Reading a Helical Binding Surface, One Mutation at a Time

The surface to cover here belongs to a DUF2383 domain-containing protein from Arcticibacter, and the binder is a 70-residue minibinder built from three helices. Every structure and every change in binding described below is predicted by computation, not measured.

Target sequence: MSYSENYNKQLHRLYKILQASHKGYLEAKNHTESSELKDLFEKYAIDRELLTQQMRDKIAHYGGNADLDHDDAVGLLHRGWLSLKTSLTANTAQNILESCRNADQVALDAYDDALQGEILNDFELKTFLMEQRLNINENYTELDRRYFSLFKKNPSL
Starting binder sequence: LNPFALFMFSLFAEEAGDEDAAASFLRALVRQGDRDGIRESVLAALEALGLDTPDSPAYRAYRRVFEEDR

Predicted structure:
Amino acid sequence: MSYSENYNKQLHRLYKILQASHKGYLEAKNHTESSELKDLFEKYAIDRELLTQQMRDKIAHYGGNADLDHDDAVGLLHRGWLSLKTSLTANTAQNILESCRNADQVALDAYDDALQGEILNDFELKTFLMEQRLNINENYTELDRRYFSLFKKNPSL
Amino acid sequence: LNPFALFMFSLFAEEAGDEDAAASFLRALVRQGDRDGIRESVLAALEALGLDTPDSPAYRAYRRVFEEDR
Repeated sequence: MSYSENYNKQLHRLYKILQASHKGYLEAKNHTESSELKDLFEKYAIDRELLTQQMRDKIAHYGGNADLDHDDAVGLLHRGWLSLKTSLTANTAQNILESCRNADQVALDAYDDALQGEILNDFELKTFLMEQRLNINENYTELDRRYFSLFKKNPSL
Repeated sequence: LNPFALFMFSLFAEEAGDEDAAASFLRALVRQGDRDGIRESVLAALEALGLDTPDSPAYRAYRRVFEEDR
């Protein structure tokens, strides 16, 4: 795999995770009753949209195309999972926070995987990914703190 | 299994088209909760949608976490 192709594959994976996270926070905002959590999720959705755009530009810098369309055939799965959501007990703030926290952990792990590869040899790209990871980690840390503050007390806070 | 967790799994499999990210999300859920309950909920959702086939990234992620990682 050429140098350019390897970087674009890794960056494209991160781009798609950022897109999913952006949509996830928008849905989290729409499915919570808490005005405080709506504001938090909106802020995180905005942050993820910015990271997504930055990654799109970075992929273009390495000669890729981040806008490759997905087949809408996968939309059936998404609608089916939403249907299951509406047929189960109501979403609680706890369930939404837990899922968002887990999704951010997946994103952080994906950035760590990318940073262990050939990207380590490109200082500017490494710095770019580390700065994005920092933003995600800040979101994750605040989300994790709110989760434990609201629903699971840490006895040694 | 909470329904929002199923939604997030769907986003990783569907929107990202990323079997690896979907599997990582399921692994994160398993580390925090009821492995057998999560397995049953995810499989039931895939079966209900007719997506319990090798062509489905969601099904492949499910199998990696619950059938191949054991």

The binder covers a mostly helical face of the target. Greasy side chains such as W81, L84, L88 and V106 sit beside small residues (A20, G24, A103), polar ones (S99, N102) and charged ones (R13, K16, K23, E27). In the starting design, binder helix 1 supplies most of the contacts, with helices 2 and 3 adding to the edges. Each candidate below is compared with the parent, meaning the best design so far.

1. Q: The first parent is the starting design, and the mutations are M8→W and Q32→S. Binder M8, on helix 1, packs against target G24, while binder Q32, on helix 2, hydrogen-bonds to target N102. How is the predicted thermodynamic favourability of binding affected?
A: It is predicted to go down sharply, so the parent stays. The model gives no dependable placement for this candidate, and no new contacts can be read. Serine is shorter than glutamine and may not reach N102, but two mutations arrive together and neither can be singled out.

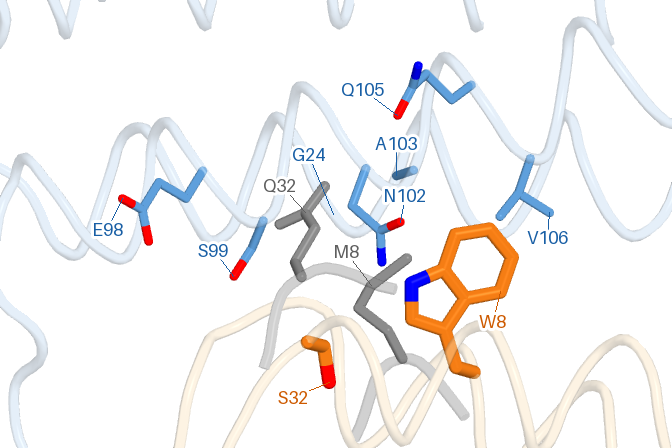
M8→W and Q32→S near target residues G24, S99, N102 and A103, with the old side chains in gray, the new ones in orange and the target in blue. Throughout, dashed lines are the polar contacts of just the one model drawn; a bond that most other predictions lack is treated as absent in the text.

2. Q: This candidate carries P3→A and M8→W. Binder P3, at the start of helix 1, packs on target K85 and L88; M8 still touches only G24. If the binder carried both mutations, would its predicted binding get stronger?
A: Yes, it is predicted to get stronger, and both mutations carry forward into a new parent. W8 now packs on S21, G24, Y25, S99, C100 and A103. A3 keeps L88, and its backbone hydrogen-bonds to N91. Binder F7 gains W81, while L6, S10 and A45 lose it. The likely reason is size: a broad aromatic ring covers more of this surface than methionine does. How much P3→A adds is unsettled.

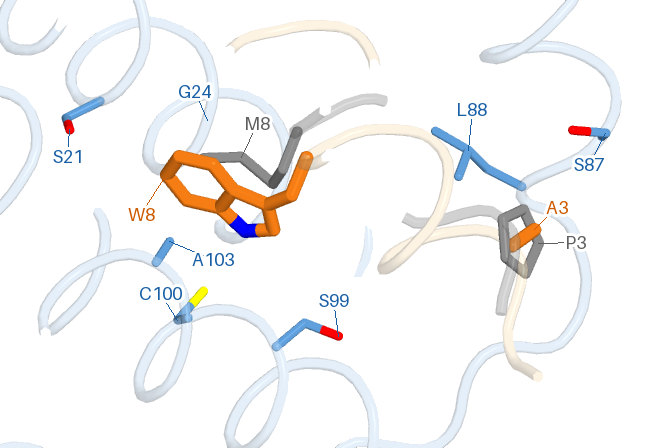
M8→W and P3→A beside target residues S21, G24, L88, S99, C100 and A103.

3. Q: Now F4→K, A16→Y and Q32→S are tried. Binder F4, on helix 1, packs on target E27, A28, L88, I96, S99 and C100, and its backbone hydrogen-bonds to N91. A16 packs on K16, and Q32 starts from its bond to N102. Is this candidate predicted to be a stronger or weaker binder than the parent?
A: Weaker, by a wide margin in the prediction, and the parent is kept. Again no reliable placement emerges, so the new contacts are unknown. Swapping an aromatic ring for a charged lysine probably suits the greasy part of F4's site poorly, though the other two mutations may share the blame.

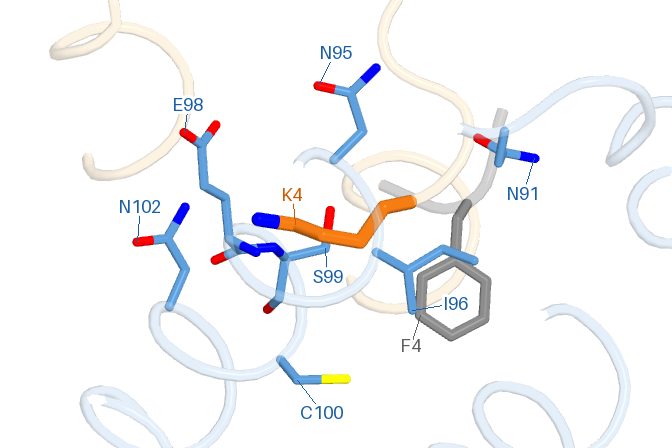
F4→K near target residues N91, I96, S99 and C100, with the variant laid onto the earlier design's pose.

4. Q: The mutations are F25→N and A45→G. Binder F25, on helix 2, packs on target N102, A103 and V106; A45, on helix 3, only grazes L84. How is the predicted favourability of binding affected?
A: It is predicted to fall steeply, and the parent stays. The model settles on no trustworthy pose. Asparagine is smaller and more polar than phenylalanine, so it likely covers A103 and V106 less well. The effect of A45→G cannot be separated.

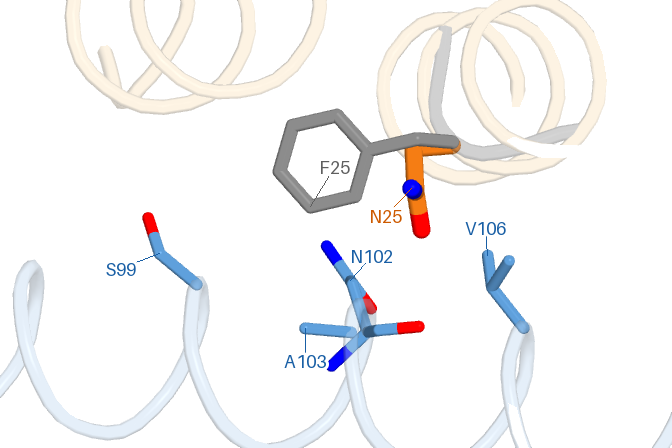
F25→N near target residues S99, N102, A103 and V106, with the variant laid onto the earlier design's pose.

5. Q: This candidate combines A3→G, L29→K and L49→D. Binder A3 packs on target L88, with its backbone bonded to N91. L29, on helix 2, has only slight contact with N102, and L49, on helix 3, packs on G80 and L84. Would the three mutations make predicted binding stronger?
A: Yes, stronger binding is predicted, and all three mutations pass into the new parent. K29 hydrogen-bonds to S99 and N102, and D49 hydrogen-bonds to S83 while still packing on G80. G3 keeps only light contact with S87, L88 and N91. The gain plausibly comes from polar side chains meeting polar target residues, although no single mutation is isolated.

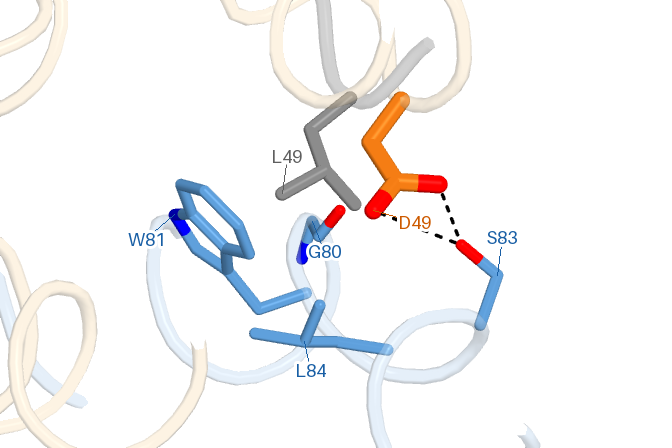
L49→D near target residues G80, W81, S83 and L84.

6. Q: The mutations are L6→I, E15→Q and D18→M. Binder L6 packs on target L84. E15, also on helix 1, forms a salt bridge with K23, and D18, in the loop after it, forms one with R13. Is the candidate predicted to bind more strongly or more weakly than the parent?
A: More weakly, according to the prediction, so the parent remains. I6 still packs on L84. Q15 moves to A20, and M18 packs on R13 and I17. D49 gains W81, and F4 loses S99. Both salt bridges are gone, which is the likeliest cause, since neutral side chains cannot pair with the target's positive charges.

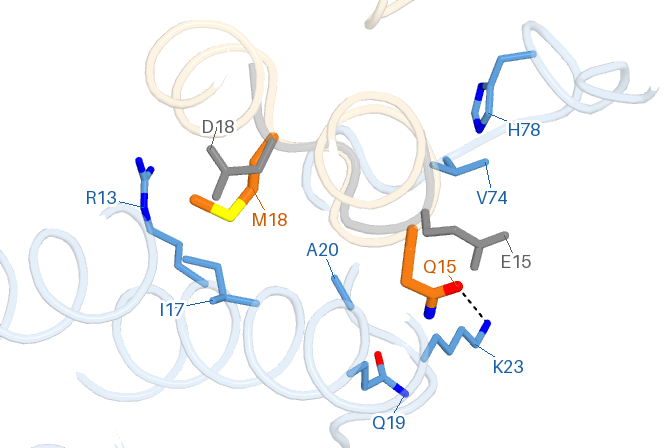
E15→Q and D18→M near target residues R13, I17, A20 and K23.

7. Q: F4→M, L6→F and A21→P come together. Binder F4 holds its broad site from target E27 to C100, L6 packs on L84, and A21, on helix 2, just brushes R13, I17 and V106. What happens to the predicted favourability of binding?
A: It is predicted to drop by a large amount, and the parent is retained. M4 keeps E27, A28, I96 and S99 but loses L88, N91 and C100. F6 finds no steady contact, while P21 packs on I17. F12 gains A20, but A16 loses K16, D18 loses its packing on R13, and K29 loses its packing on S99. The reduced contact at positions 4 and 6 probably matters, but the shares are unknown.

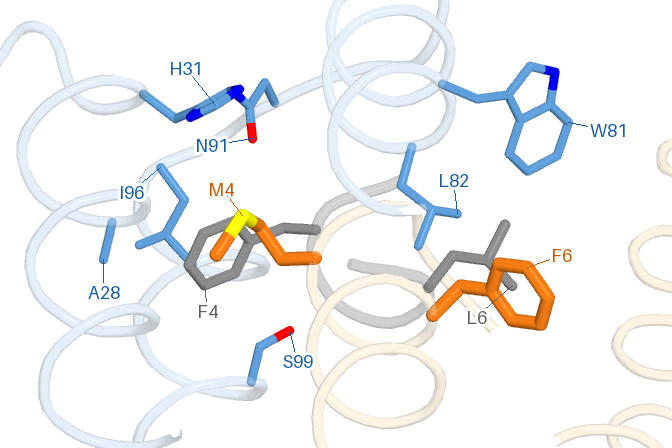
F4→M and L6→F near target residues A28, W81, L82, N91, I96 and S99.

8. Q: The mutations are N2→M, K29→E and A45→L. Binder N2, in the leading loop, packs on target N95. K29 hydrogen-bonds to S99 and N102, and A45 lightly touches W81. If the binder carried all three, would its predicted binding get stronger?
A: No, it is predicted to stay about the same, and the parent is kept. E29 still hydrogen-bonds to S99 and N102. L45 packs on G80, and D49 gains contact with R79 and a hydrogen bond to the backbone of G80. Against that, M2 barely reaches N91, and F4 loses S99 and C100. Gains and losses may simply offset.

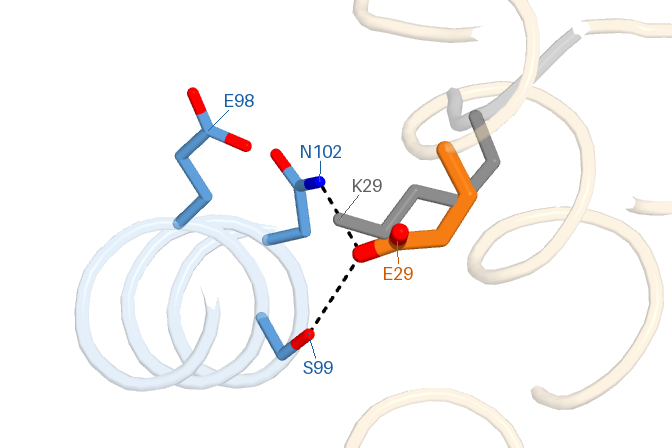
K29→E near target residues E98, S99 and N102.

9. Q: Next come N2→T, E14→Y and D18→N. Binder N2 packs on target N95, E14, on helix 1, packs on L77 and W81, and D18 holds its salt bridge with R13. Is this candidate predicted to be stronger or weaker than the parent?
A: Weaker, the prediction says, and the parent stays. T2 keeps N95. Y14 trades L77 and W81 for H78, and N18 makes only faint contact with R13 and I17. A16 gains I17, and F25 loses V106. The lost salt bridge is a likely contributor, since asparagine carries no charge to pair with R13.

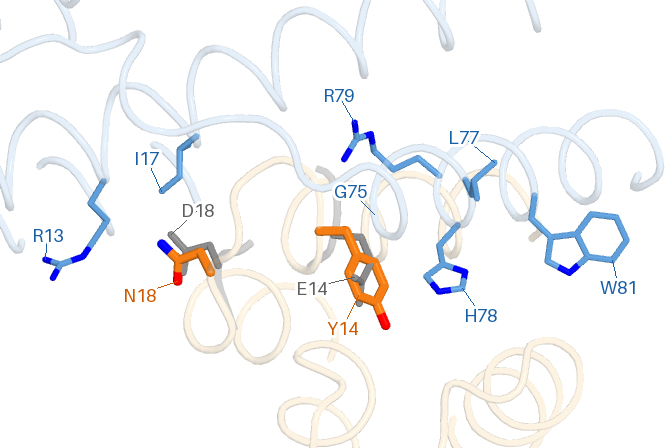
E14→Y and D18→N near target residues R13, I17, L77, H78 and W81.

10. Q: This candidate has A5→L, D18→E and D49→S. Binder A5, on helix 1, grazes target S99. D18 pairs with R13, and D49 packs on G80 and hydrogen-bonds to S83. How do the mutations affect the predicted favourability of binding?
A: They are predicted to lower it greatly, and the parent is unchanged. E18 keeps the salt bridge with R13 and adds I17, so loss of that pairing is not the explanation. L5 still only grazes S99. S49 loses G80 and S83, touching W81 slightly. N2 loses N95, W8 loses Y25, and K29 loses its packing on S99. The smaller serine at position 49 may be part of the cause.

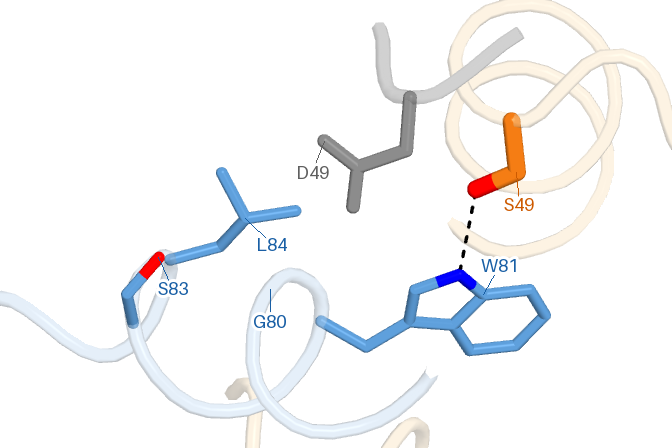
D49→S near target residues G80, W81, S83 and L84.

11. Q: E14→Q, D49→I and L51→Y are tried. Binder E14 packs on target L77 and W81, D49 bonds to S83 and packs on G80, and L51, in the loop after helix 3, packs on W81. Would this candidate's predicted binding get stronger?
A: No, it is predicted to weaken a great deal, so the parent stays. No dependable pose appears, and the new contacts cannot be described. An isoleucine side chain cannot hydrogen-bond to S83 as aspartate does, which may hurt, but the three mutations are not separated.

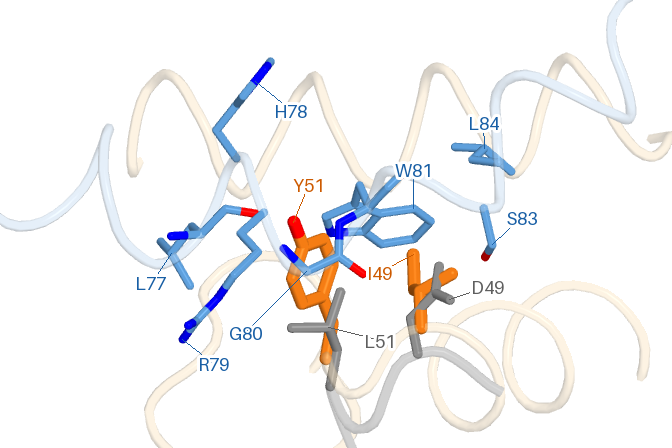
D49→I and L51→Y near target residues L77, G80, W81, S83 and L84, with the variant laid onto the earlier design's pose.

12. Q: The mutations are W8→F, K29→L and D49→L. Binder W8 covers target S21, G24, Y25, S99, C100 and A103; K29 bonds to S99 and N102; D49 bonds to S83. Does the prediction make this a stronger or a weaker binder than the parent?
A: A weaker one, and the parent is kept. F8 loses S21 and Y25, and L29 barely touches N102. L49 packs on L77, G80, W81 and L84, while L6 and F9 gain W81 and F7 gains L82. The added greasy contact apparently does not repay the lost hydrogen bonds to S99, N102 and S83.

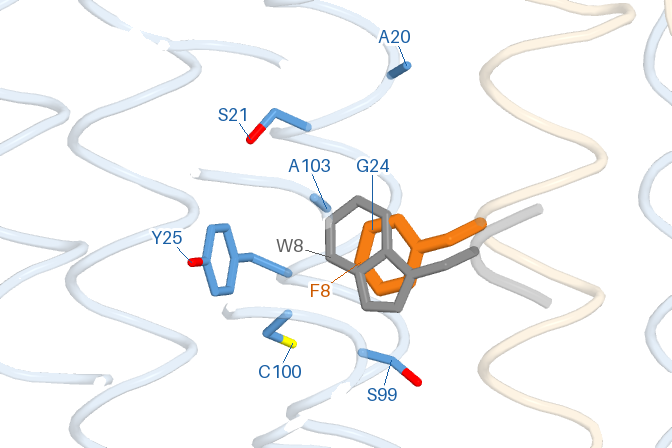
W8→F near target residues S21, G24, Y25, S99, C100 and A103.

13. Q: F12→L and A28→Q are paired. Binder F12, on helix 1, packs on target A103 and V106; A28, on helix 2, packs on N102. How is the predicted favourability of binding affected?
A: It is predicted to go down sharply, leaving the parent in place. L12 keeps V106 but loses A103, and Q28 has no steady contact. W8 also loses Y25, S99 and C100. Leucine is smaller than phenylalanine and probably fills this site less fully, though A28→Q may contribute as much.

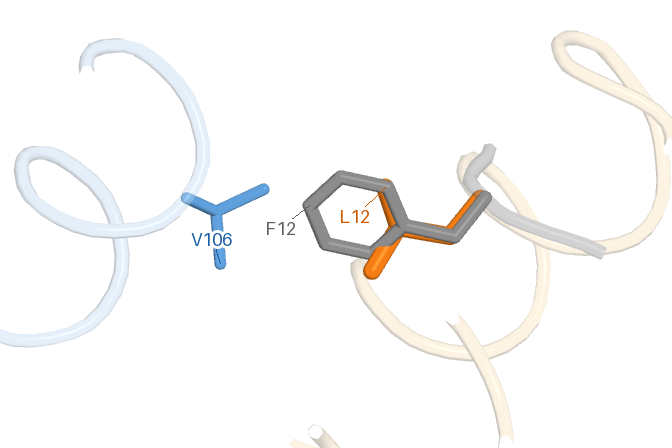
F12→L near target residue V106, with the old binder laid onto the new pose.

14. Q: Here L11→V, A16→M and S24→T are combined. Binder L11 packs on target A20 and K23, A16 packs on K16, and S24, on helix 2, barely meets V106. If the binder carried them, would predicted binding improve?
A: No, the prediction is a large loss, and the parent stays. V11 keeps A20 but gives up K23. M16 adds I17 to K16, and T24 packs on V106. W8 gains A20 but loses Y25 and C100, and F9 gains W81. Valine's shorter side chain may explain the loss of K23, but these mixed contacts do not account for so large a fall.

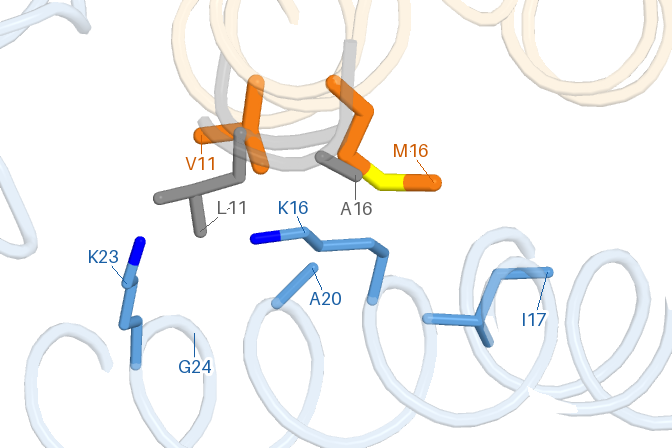
A16→M and L11→V near target residues K16, I17, A20 and K23.

15. Q: The mutations are A16→F, D49→N and L51→Y. Binder A16 packs on target K16, D49 packs on G80 and bonds to S83, and L51 packs on W81. Is the candidate predicted to be stronger or weaker than the parent?
A: Weaker, by prediction, and the parent remains. F16 spreads over K16, Q19 and A20. N49 keeps the hydrogen bond to S83 but swaps G80 for W81, and Y51 still packs on W81. F4 loses S99, and W8 loses Y25. The contacts at the mutated positions do not explain the result.

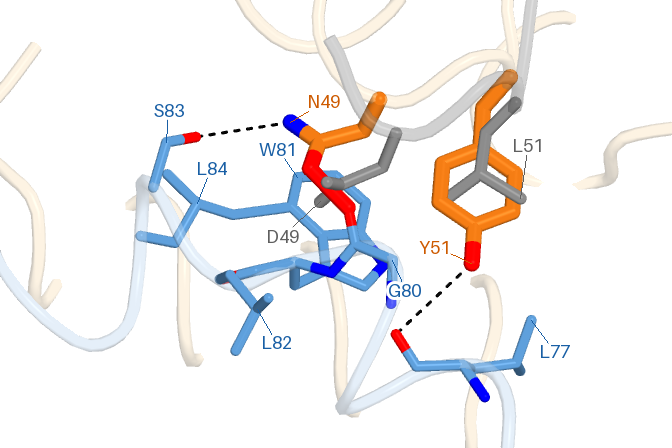
D49→N and L51→Y near target residues L77, G80, W81, S83 and L84.

16. Q: N2→L, L6→Q and A16→Q go in together. Binder N2 packs on target N95, L6 on L84, and A16 on K16. What becomes of the predicted favourability of binding?
A: It is predicted to drop a long way, and the parent is kept. L2 barely touches N95, Q6 packs on W81 instead of L84, and Q16 reaches K16 and A20. S10 gains L82 and A45 gains W81, but F4 loses C100, W8 loses Y25, and D18 loses its packing on R13. A polar glutamine is probably a poor substitute for leucine beside L84, though its share is not isolated.

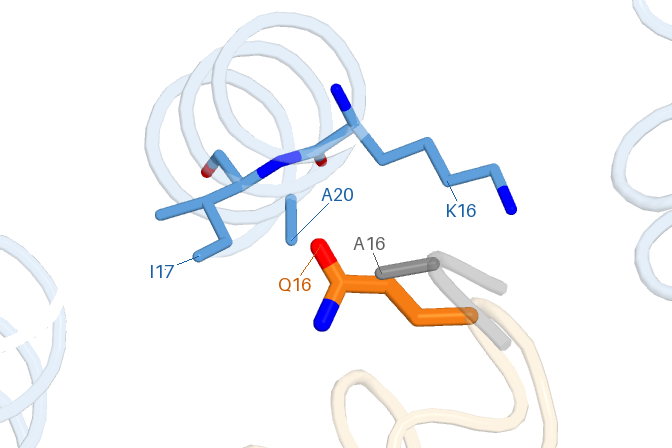
A16→Q near target residues K16, I17 and A20.

17. Q: This candidate carries L1→M, N2→D and S24→R. Binder L1 has no steady contact with the target, N2 packs on N95, and S24 barely touches V106. Would these mutations strengthen predicted binding?
A: Yes, stronger binding is predicted, and all three carry forward into a new parent. R24 forms a salt bridge with target D113 and packs on D109, despite lying close to the like-charged R13. M1 still touches nothing steadily, D2 only skims N91 and N95, and E14 loses L77. Opposite charges at R24 and D113 are the likeliest source of the gain, though the mutations are not tested apart.

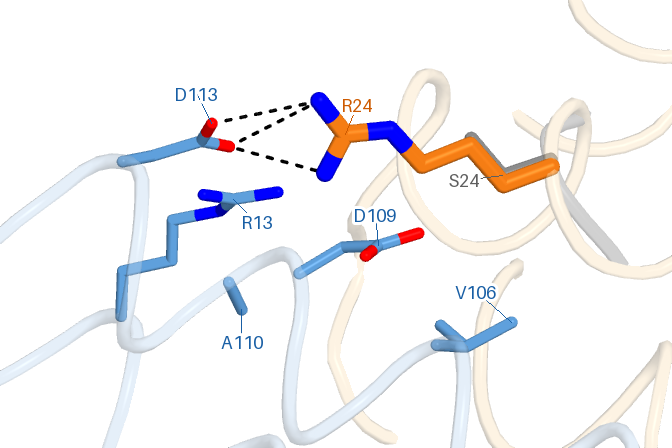
S24→R near target residues R13, V106, D109 and D113.

18. Q: W8→G and F9→M are tried. Binder W8 packs on target S21, G24, Y25, S99, C100 and A103, and its neighbour F9 packs on W81. Is this candidate predicted to be a stronger or weaker binder than the parent?
A: Weaker, and by a large predicted margin, so the parent stands. Neither G8 nor M9 holds a steady contact, and the binder shifts on the target. F7 gains L84, but F4 loses E27, S10 loses W81, and R24 moves away from R13. Glycine has no side chain to cover the surface W8 filled, a probable reason, with F9→M possibly adding to it.

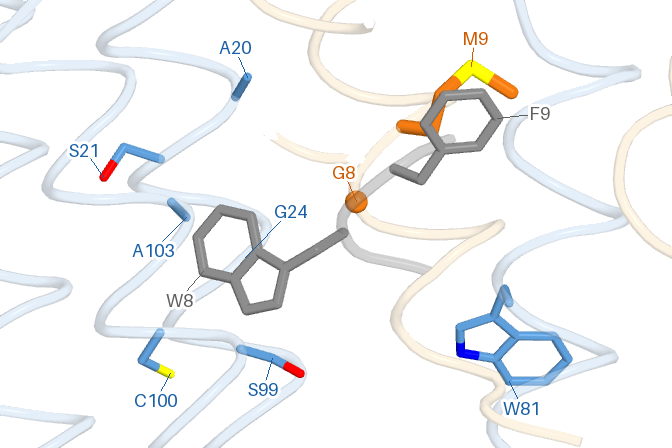
W8→G and F9→M near target residues S21, G24, W81, S99, C100 and A103.

The best design overall is the candidate from trial 17, predicted to bind far better than the starting design. It carries L1→M, N2→D, P3→G, M8→W, S24→R, L29→K and L49→D.

Final binder sequence: MDGFALFWFSLFAEEAGDEDAAARFLRAKVRQGDRDGIRESVLAALEADGLDTPDSPAYRAYRRVFEEDR

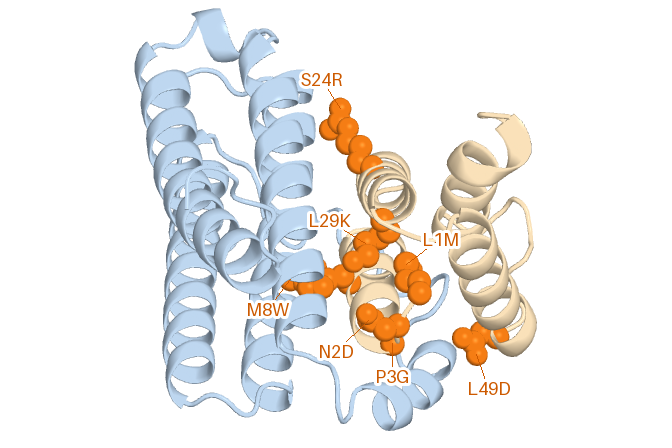
The whole final complex, with the target in pale blue, the binder in pale orange and the side chains that differ from the start as orange spheres.

What does this target want from a binder? The predictions favor large aromatic side chains on binder helix 1: F4 over A28, I96 and C100, W8 over G24, S99 and A103, and F12 over A103 and V106. F25 on helix 2 adds to the cover at A103 and V106. Every smaller or polar replacement tried for these parent residues falls in a weaker candidate, always alongside other mutations. L6 also looks best left as leucine.

Around this core, the predictions favor matched charge and polarity: E15 facing K23, D18 facing R13, and R24 facing D113. At position 29, lysine or glutamate can hydrogen-bond to S99 and N102, while leucine cannot do so through its side chain. At position 49, aspartate does better than leucine in one bundle, and serine, isoleucine, leucine and asparagine all appear in weaker ones. Keeping Q32 also seems prudent, since both candidates with serine there do much worse.

The things to avoid are shrinking the aromatic residues, neutralizing the charges that face R13 and K23, and enlarging A16, where tyrosine, methionine, phenylalanine and glutamine all appear in weaker candidates. Extra contact alone is no guarantee. Because nearly every lesson comes from combined mutations, testing these positions singly is the natural next step.